# A nanobody against a Bacteroidota response regulatory domain

Target, a response regulatory domain-containing protein from Bacteroidota (possibly one domain of it): MNKKILVLEKNRDILELINIVLTDEGYHVDLLSSEKEIFEHIRNFQPDAILLDVISPTEEGTALCKTIKAAEDFSHIPVIVLSTHPKPEIVKEICADEVVAKPFDISFLLSTIAHQLISA

Starting nanobody (VHH): EVQLLESGGGEVQPGGSLRLSCAASGFTVSSSYMSWYRQAPGKQREWVSTIGRSGLTLYAESVKGRFTISRDNAKNTLYLQMSSLRAEDTAVYYCAKRPDVLASGPLEELFYWGQGTLVTVKP

The predicted pose of the binder on its target:
């Protein structure tokens, strides 16, 4: 399995754990702790899925997800949002292909990623 | 109840070797993400190595090529083989079970920690 996952997560401890978990499953992983260069990373890494753990209930929290899905070159890439949003279905209606509510089991995250990759 | 008991620490000369053990109970080591951490005097605890459920191993750059993490599933025990030891490796070494759940906040508060074993590399 050589699928490529781009991960954006500002919390270093969570980013490290996600890296370990995804690498253990055989994914290639590109890790970002800031959204500032994300489009360069998407273009260069050519991810098969994008995992965003920076979405908050504010407009700023969903803006990146919307921008990715609006870009024709990137709109085909599944975007999975890890969210503490009290109504996660709203994030899915706005932009995300799937939303995983925190707290979550690591096994559930892995199955969600695998499901999105099959659909791609 | 999750319990982790480290052993194998001691004094060693520079360039020497030690093998640390972490006997686990209350869970299955091979079904968990297991790590070694260390804390030198006056410093924050730092990550050393992790073994994943598949057996994939990851290492901090400072120990890569010198330390080897492994496990014995029949004994439910995690190991850290340390070679080419240096003075800067002097620390209390901790075995850790990582959480199975991702939540907001400091993940290290969700870890299960052993009591630690002291490794001293003589000057």
């Amino acid at each position: 399995m050589n699928k490529k996952i781009l991960v954006l997560e500002k919390n270093r401890d969570i980013l490290e754990l996600i890296n370990i978990v995804l690498t253990d499953e055989g994914y290639h992983v590109d890790l970002l702790s800031s959204e500032k260069e994300i489009f360069e990373h998407i273009r260069n890494f050519q991810p098969d899925a994008i995992l965003l753990d920076v979405i908050s209930p504010t407009e700023e929290g969903t803006a990146l997800c919307k921008t990715i899905k609006a870009a024709e070159d990137f709109s085909h890439i599944p975007v999975i949002v890890l969210s503490t949003h009290p109504k996660p279905e709203i994030v899915k209606e706005i932009c995300a292909d799937e939303v995983v509510a925190k707290p979550f089991d690591i096994s559930f995250l892995l199955s969600t990623i695998a499901h999105q990759l099959i659909s791609a | 109840e999750v319990q982790l008991l480290e052993s194998g620490g001691g004094e060693v000369q520079p360039g020497g070797s030690l093998r640390l053990s972490c006997a686990a109970s209350g869970f299955t080591v091979s079904s968990s993400y297991m790590s070694w951490y260390r804390q030198a005097p006056g410093k924050q605890r730092e990550w050393v190595s992790t073994i994943g459920r598949s057996g994939l191993t990851l290492y901090a750059e400072s120990v890569k090529g010198r330390f080897t993490i492994s496990r014995d599933n029949a004994k439910n025990t995690l190991y850290l083989q340390m070679s080419s030891l240096r003075a800067e490796d002097t620390a209390v070494y901790y075995c850790a079970k990582r959480p199975d759940v991702l939540a907001s906040g400091p993940l290290e508060e969700l870890f299960y920690w052993g009591q630690g074993t002291l490794v001293t590399v003589k000057p």

The site combines a helical face of the target, bearing Ile14, Leu17, Ile20 and Val21 between the acidic Asp13 and Asp24, with a loop running through Pro103 and Phe104 to helical Ile106. The binder's CDR1 and CDR2 meet the Asp24 end of the face, while CDR3 covers the other end and pairs its backbone with the target loop. Numbering is sequential along each chain and follows no antibody scheme.

All structures and outcomes here are computed predictions, not measurements. Each mutant is made from, and compared with, the best design so far, called the incumbent.

## p.Ser54Asn + p.Leu102Arg

Predicted affinity decreases with p.Ser54Asn + p.Leu102Arg, and the starting design stays. In that design, binder Ser54 hydrogen-bonds to target Asp24, while binder Leu102 nestles against target Leu17, Ile18 and Phe104. The mutant cannot be placed reliably on the target. Burying a charge among those nonpolar groups is plausibly costly, but either mutation could be responsible.

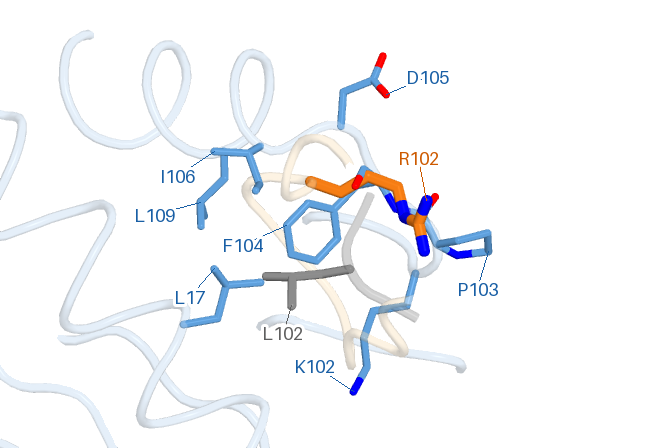
Mutation p.Leu102Arg, overlaid on the earlier pose near target Leu17, Phe104 and Ile106, with the old side chain gray, the new one orange and target residues blue. Only one of the repeated predictions is pictured each time, with dashes for its possible hydrogen bonds; the text follows the consensus of the predictions, so the two can differ.

## p.Gly105Thr

The mutation p.Gly105Thr leaves predicted binding essentially unchanged and is not kept. Binder Gly105 only grazes target Asn11, and threonine finds no lasting partner. Binder Trp47 gains a contact with target Glu16, without evident benefit.

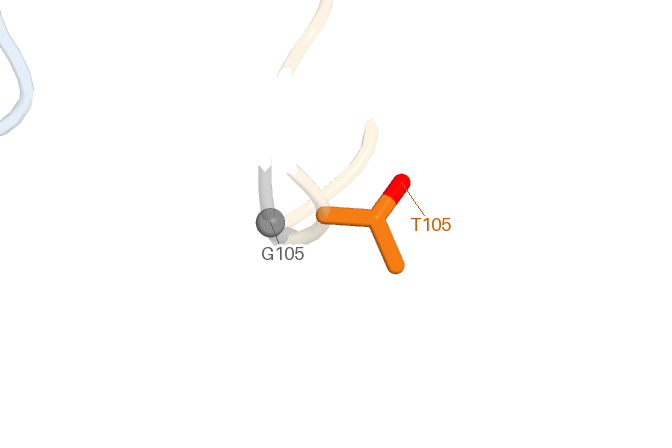
Mutation p.Gly105Thr, with no target residue near enough to be drawn.

## p.Asp100Met

The p.Asp100Met mutant scores about level with the incumbent, which stays. Binder Asp100 forms a main-chain hydrogen bond with target Ile106, and methionine preserves it while adding nonpolar contact with the same residue. The backbone therefore seems to matter more here than the side chain.

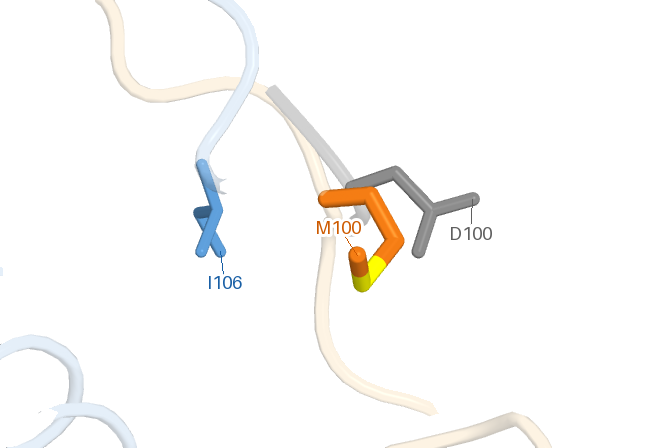
Mutation p.Asp100Met beside target Ile106.

## p.Gly52Tyr + p.Leu102Trp

With p.Gly52Tyr + p.Leu102Trp, the nanobody is less likely to bind, by the model, and the pair is dropped. Binder Gly52 lies just within reach of target Asp24, and binder Leu102 already fits between target Leu17 and Phe104. No dependable arrangement emerges for the mutant. A large aromatic ring could overcrowd either spot, although the two effects cannot be separated.

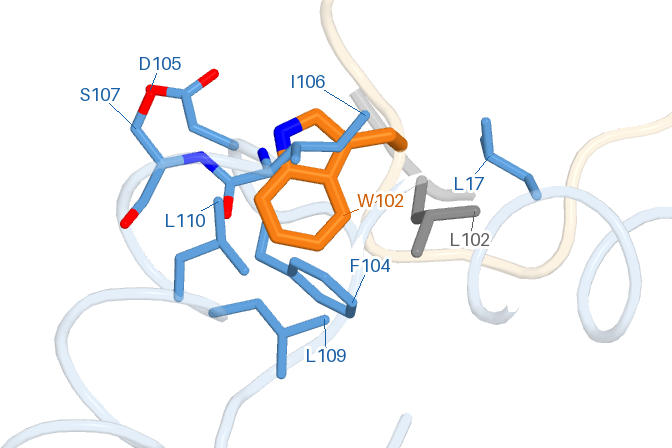
Mutation p.Leu102Trp, overlaid on the earlier pose among target Leu17, Phe104, Ile106 and Leu109.

## p.Pro99Arg + p.Val101Gly

Predicted binding is reduced by p.Pro99Arg + p.Val101Gly, so the incumbent stands. Binder Pro99 skims target Leu17 and Ile106, and binder Val101 rests on target Pro103. The mutant's contacts are uncertain. Glycine removes the valine side chain and may loosen the stretch of CDR3 that pairs with the target backbone, but this pair does not isolate that effect.

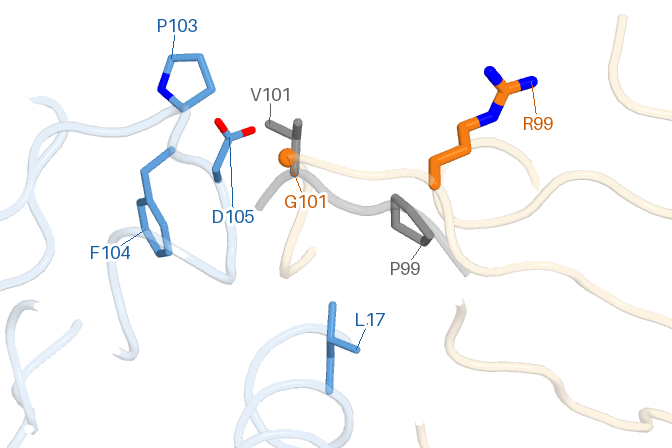
Mutations p.Pro99Arg + p.Val101Gly, overlaid on the earlier pose near target Leu17, Pro103, Phe104 and Asp105.

## p.Leu58Phe

Predicted affinity increases with p.Leu58Phe, and this mutant becomes the incumbent. In CDR2, Leu58 meets only target Ile20, whereas phenylalanine reaches target Thr23 as well. These residues lie about a helical turn apart, and the broad ring probably helps by covering the nonpolar surface across both.

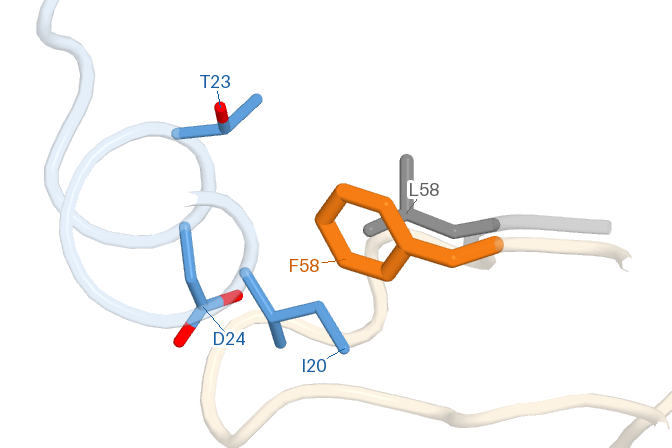
Mutation p.Leu58Phe beside target Ile20, Thr23 and Asp24.

## p.Ala103Gly

Predicted binding holds steady with p.Ala103Gly, and the incumbent is retained. Binder Ala103 brushes target Ile14 and Pro103; glycine does likewise and also comes near target Lys102. The alanine methyl group apparently contributes little.

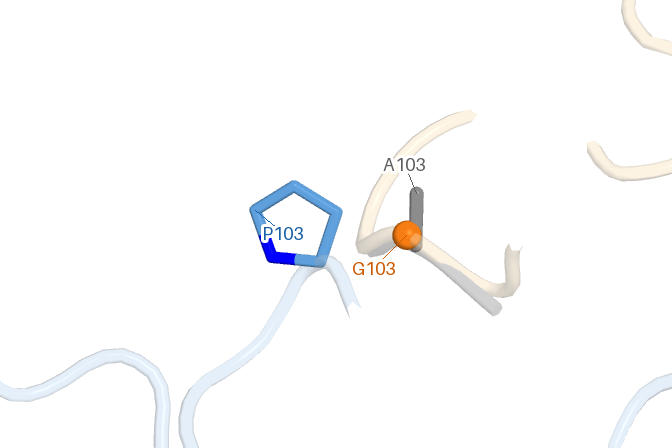
Mutation p.Ala103Gly next to target Pro103.

## p.Arg98Leu + p.Ala103Gly

The p.Arg98Leu + p.Ala103Gly mutant scores above the incumbent, and both mutations are carried forward. Binder Arg98 makes only glancing contact with target Leu17 and Ile20, whereas leucine settles against Leu17. Binder Gly103 remains peripheral. Elsewhere, binder Leu102 gains target Ile106, and binder Tyr33 loses target Ile20.

Because p.Ala103Gly alone is neutral in the same background, the gain most likely comes from p.Arg98Leu. A compact hydrocarbon presumably suits this nonpolar patch better than a long, charged side chain that prefers water.

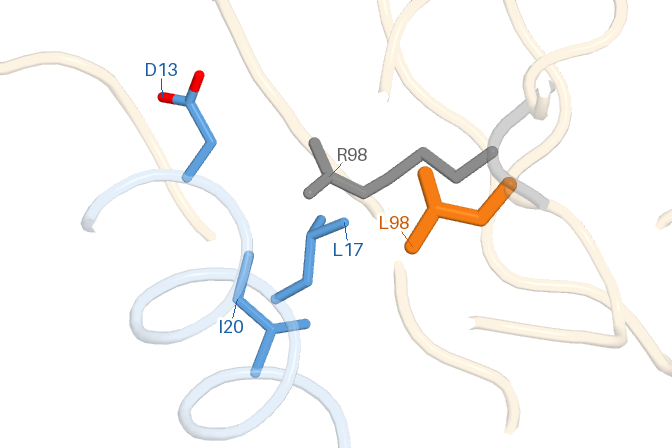
Mutation p.Arg98Leu with target Asp13, Leu17 and Ile20.

## p.Phe58Ile + p.Val101Thr

With p.Phe58Ile + p.Val101Thr, predicted affinity decreases, and neither mutation is kept. Binder Ile58 holds target Ile20 but gives up Thr23, recalling the original leucine. Binder Thr101 retains valine's contacts with target Pro103 and Phe104 and adds a hydrogen bond to Asp105. Losing the ring's reach is a plausible cause, and the new bond, which must compete with water, may offer little in return.

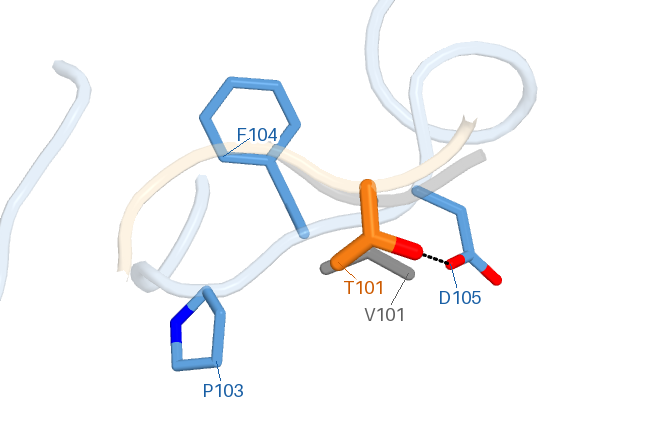
Mutation p.Val101Thr alongside target Pro103, Phe104 and Asp105.

## p.Ser54Val + p.Phe58Asn

The combination p.Ser54Val + p.Phe58Asn scores far below the incumbent and is discarded. Binder Val54 touches target Asp24 and keeps the backbone hydrogen bond to it, but lacks serine's bonding hydroxyl. Binder Asn58 loses target Ile20 and scarcely reaches Thr23. A new salt bridge from binder Arg53 to target Glu25 does not compensate. Both swaps appear to mismatch the surface, setting hydrocarbon against a carboxylate and an amide over a nonpolar patch.

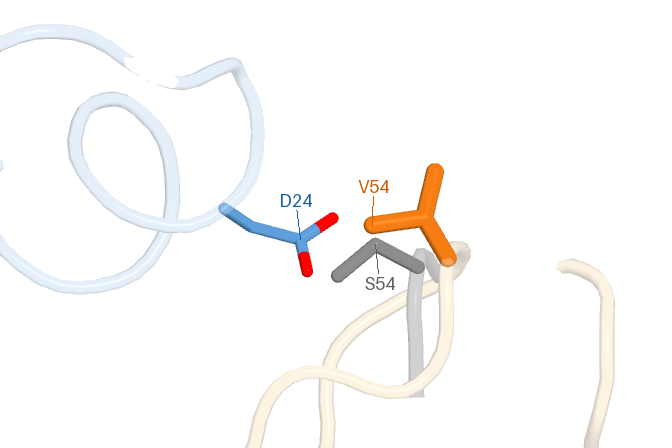
Mutation p.Ser54Val facing target Asp24.

## p.Pro99Arg + p.Leu107Ile

Predicted binding is improved by p.Pro99Arg + p.Leu107Ile, making this the new incumbent. Binder Arg99, like proline, only grazes target Ile106, while binder Ile107 keeps leucine's contact with target Asp13 but releases Leu17. These local contacts do not explain the gain.

Elsewhere, binder Leu98 now reaches target Ile106, and binder Leu110 lies against target Ile14 and Leu17. CDR3 may be settling more snugly as a whole, though neither mutation can be credited alone. Since Arg99 is acceptable here, suspicion for the earlier p.Pro99Arg + p.Val101Gly result falls more on the glycine.

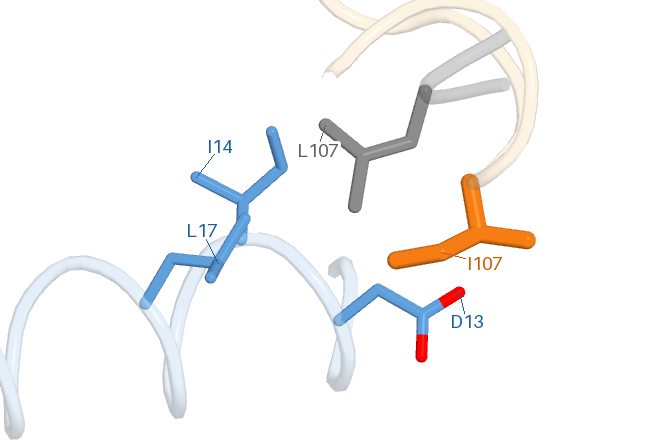
Mutation p.Leu107Ile near target Asp13, Ile14 and Leu17.

## p.Tyr33Leu + p.Val101Pro

The p.Tyr33Leu + p.Val101Pro mutant is less likely to bind, by the model, and is set aside. In CDR1, leucine trades tyrosine's contacts with target Val21 and Asp24 for Ile20. Binder Pro101 stays on target Pro103 but exchanges Asp105 for Phe104.

Next door, binder Asp100 loses its backbone pairing with target Ile106, engages that residue through its side chain instead, and approaches the like-charged target Asp105. Binder Leu102 also loses target Ile106. Proline may distort this stretch, although removal of the tyrosine could contribute too.

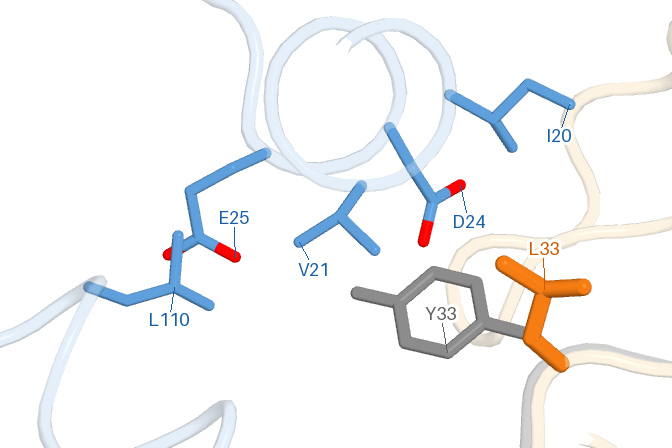
Mutation p.Tyr33Leu with target Ile20, Val21, Asp24 and Glu25.

## p.Val101Tyr

Predicted affinity is about the same with p.Val101Tyr, so valine stays. Binder Val101 lies against target Pro103 and Asp105, and tyrosine shifts to Phe104 and Asp105. The position seems to have room for a ring, which merely exchanges one contact for another.

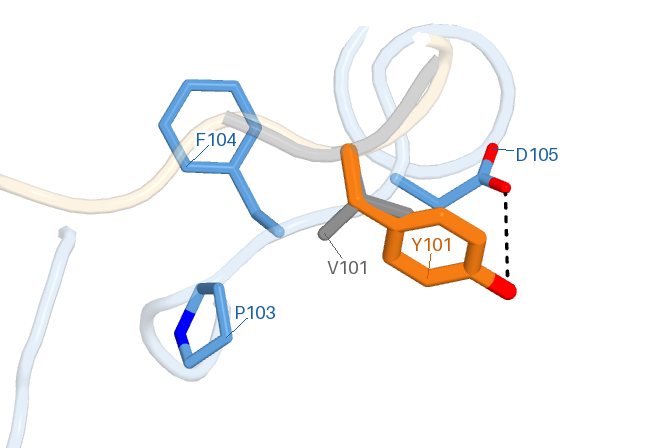
Mutation p.Val101Tyr beside target Pro103, Phe104 and Asp105.

## p.Gly52Tyr + p.Asp100Ala

With p.Gly52Tyr + p.Asp100Ala, predicted binding is greatly reduced, and the incumbent remains. Binder Gly52 sits at the edge of target Asp24, and binder Asp100 pairs with the backbone of target Ile106; the mutant has no trustworthy placement. Alanine could in principle keep that pairing, as methionine does, so crowding by binder Tyr52 is the likelier explanation.

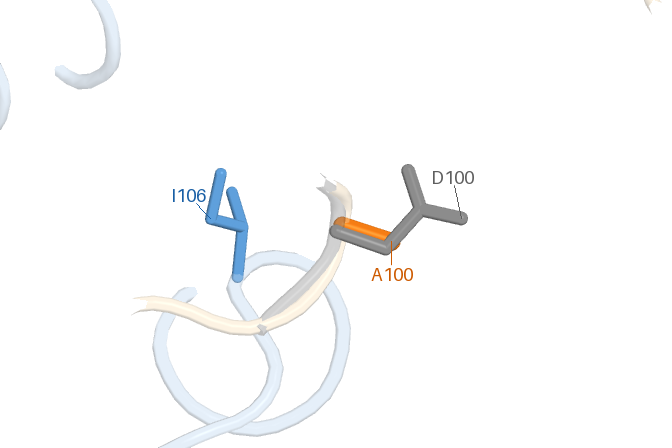
Mutation p.Asp100Ala next to target Ile106.

## p.Gly52Lys + p.Gly103Ile

Predicted affinity decreases sharply with p.Gly52Lys + p.Gly103Ile, and both are rejected. The two binder glycines make only faint contact, Gly52 with target Asp24 and Gly103 with target Ile14 and Pro103. Lysine might be expected to attract the aspartate, yet no convincing complex emerges. Either site may lack room: a glycine with little contact does not necessarily border empty space.

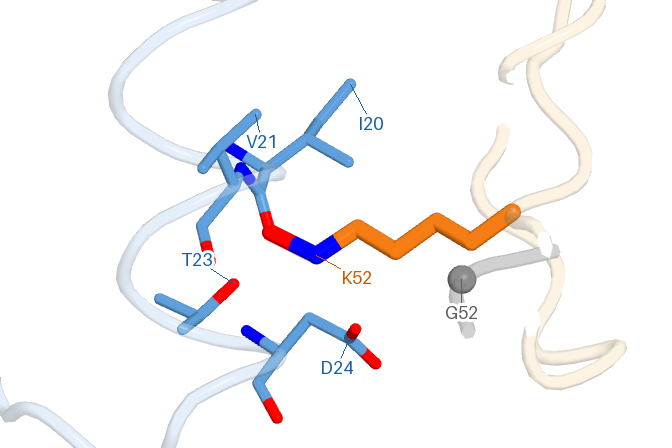
Mutation p.Gly52Lys near target Ile20, Val21, Thr23 and Asp24.

## p.Leu98Ile

The p.Leu98Ile mutant scores below the incumbent, so leucine is retained. Both isomers contact target Leu17 and Ile106, which leaves the difference unexplained by contacts. Isoleucine branches closer to the backbone and may fit less comfortably at the base of CDR3.

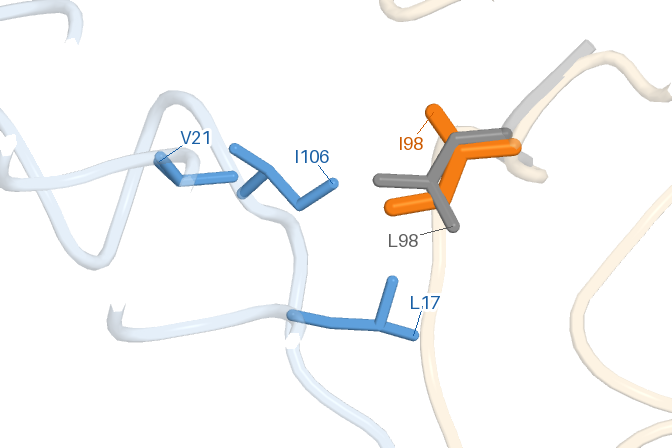
Mutation p.Leu98Ile among target Leu17, Val21 and Ile106.

## p.Tyr33Arg + p.Phe111Leu

The pair p.Tyr33Arg + p.Phe111Leu reduces predicted binding and is not adopted. Binder Arg33 keeps tyrosine's contact with target Val21 and forms salt bridges with target Asp24 and Glu25. Binder Leu111 loses phenylalanine's hold on target Leu17, although binder Ile107 now meets that residue. The salt bridges may not repay the lost aromatic packing, but the cost cannot be assigned to either mutation alone.

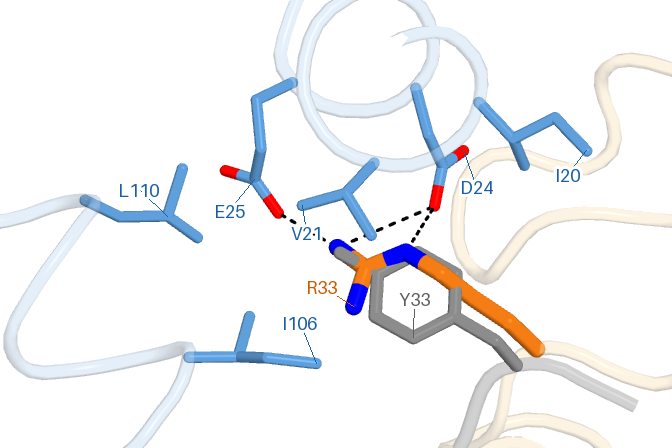
Mutation p.Tyr33Arg with target Ile20, Val21, Asp24 and Glu25.

## The final design and what the target wants

The best design carries p.Leu58Phe + p.Arg98Leu + p.Pro99Arg + p.Ala103Gly + p.Leu107Ile. Its predicted binding is far better than that of the starting nanobody, and its interface is modelled with confidence.

Final sequence: EVQLLESGGGEVQPGGSLRLSCAASGFTVSSSYMSWYRQAPGKQREWVSTIGRSGLTFYAESVKGRFTISRDNAKNTLYLQMSSLRAEDTAVYYCAKLRDVLGSGPIEELFYWGQGTLVTVKP

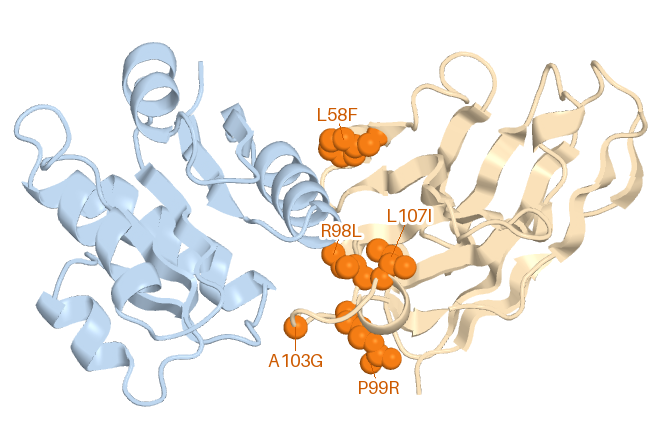
The final complex, with the target pale blue, the binder pale orange and the side chains that differ from the start as orange spheres.

The predictions favor well-fitted nonpolar cover for the target helix. This means an aromatic ring at binder position 58, spanning target Ile20 and Thr23, and leucine in preference to arginine or isoleucine at binder position 98, against target Leu17 and Ile106. Binder Leu110 and Phe111 complete the cluster around target Leu17, while binder Arg99 and Ile107 are supported only as a pair.

Around target Asp24, the favored designs keep the binder's Tyr33 ring, Ser54 hydroxyl and small Gly52. Along the target loop, they preserve backbone hydrogen bonds from binder positions 100 and 102 to target Ile106 and Phe104, with leucine at 102. There is some freedom nearby, since binder Met100, Tyr101 and Thr105 are each tolerated.

The predictions argue against bulk at binder position 52, arginine or tryptophan at 102, glycine or proline at 101, and removal of the rings at 33, 58 and 111, though most of these warnings rest on paired mutations. They favor preserving shape fit and backbone pairing over adding polar bonds, as no mutant that gains a salt bridge scores above its incumbent.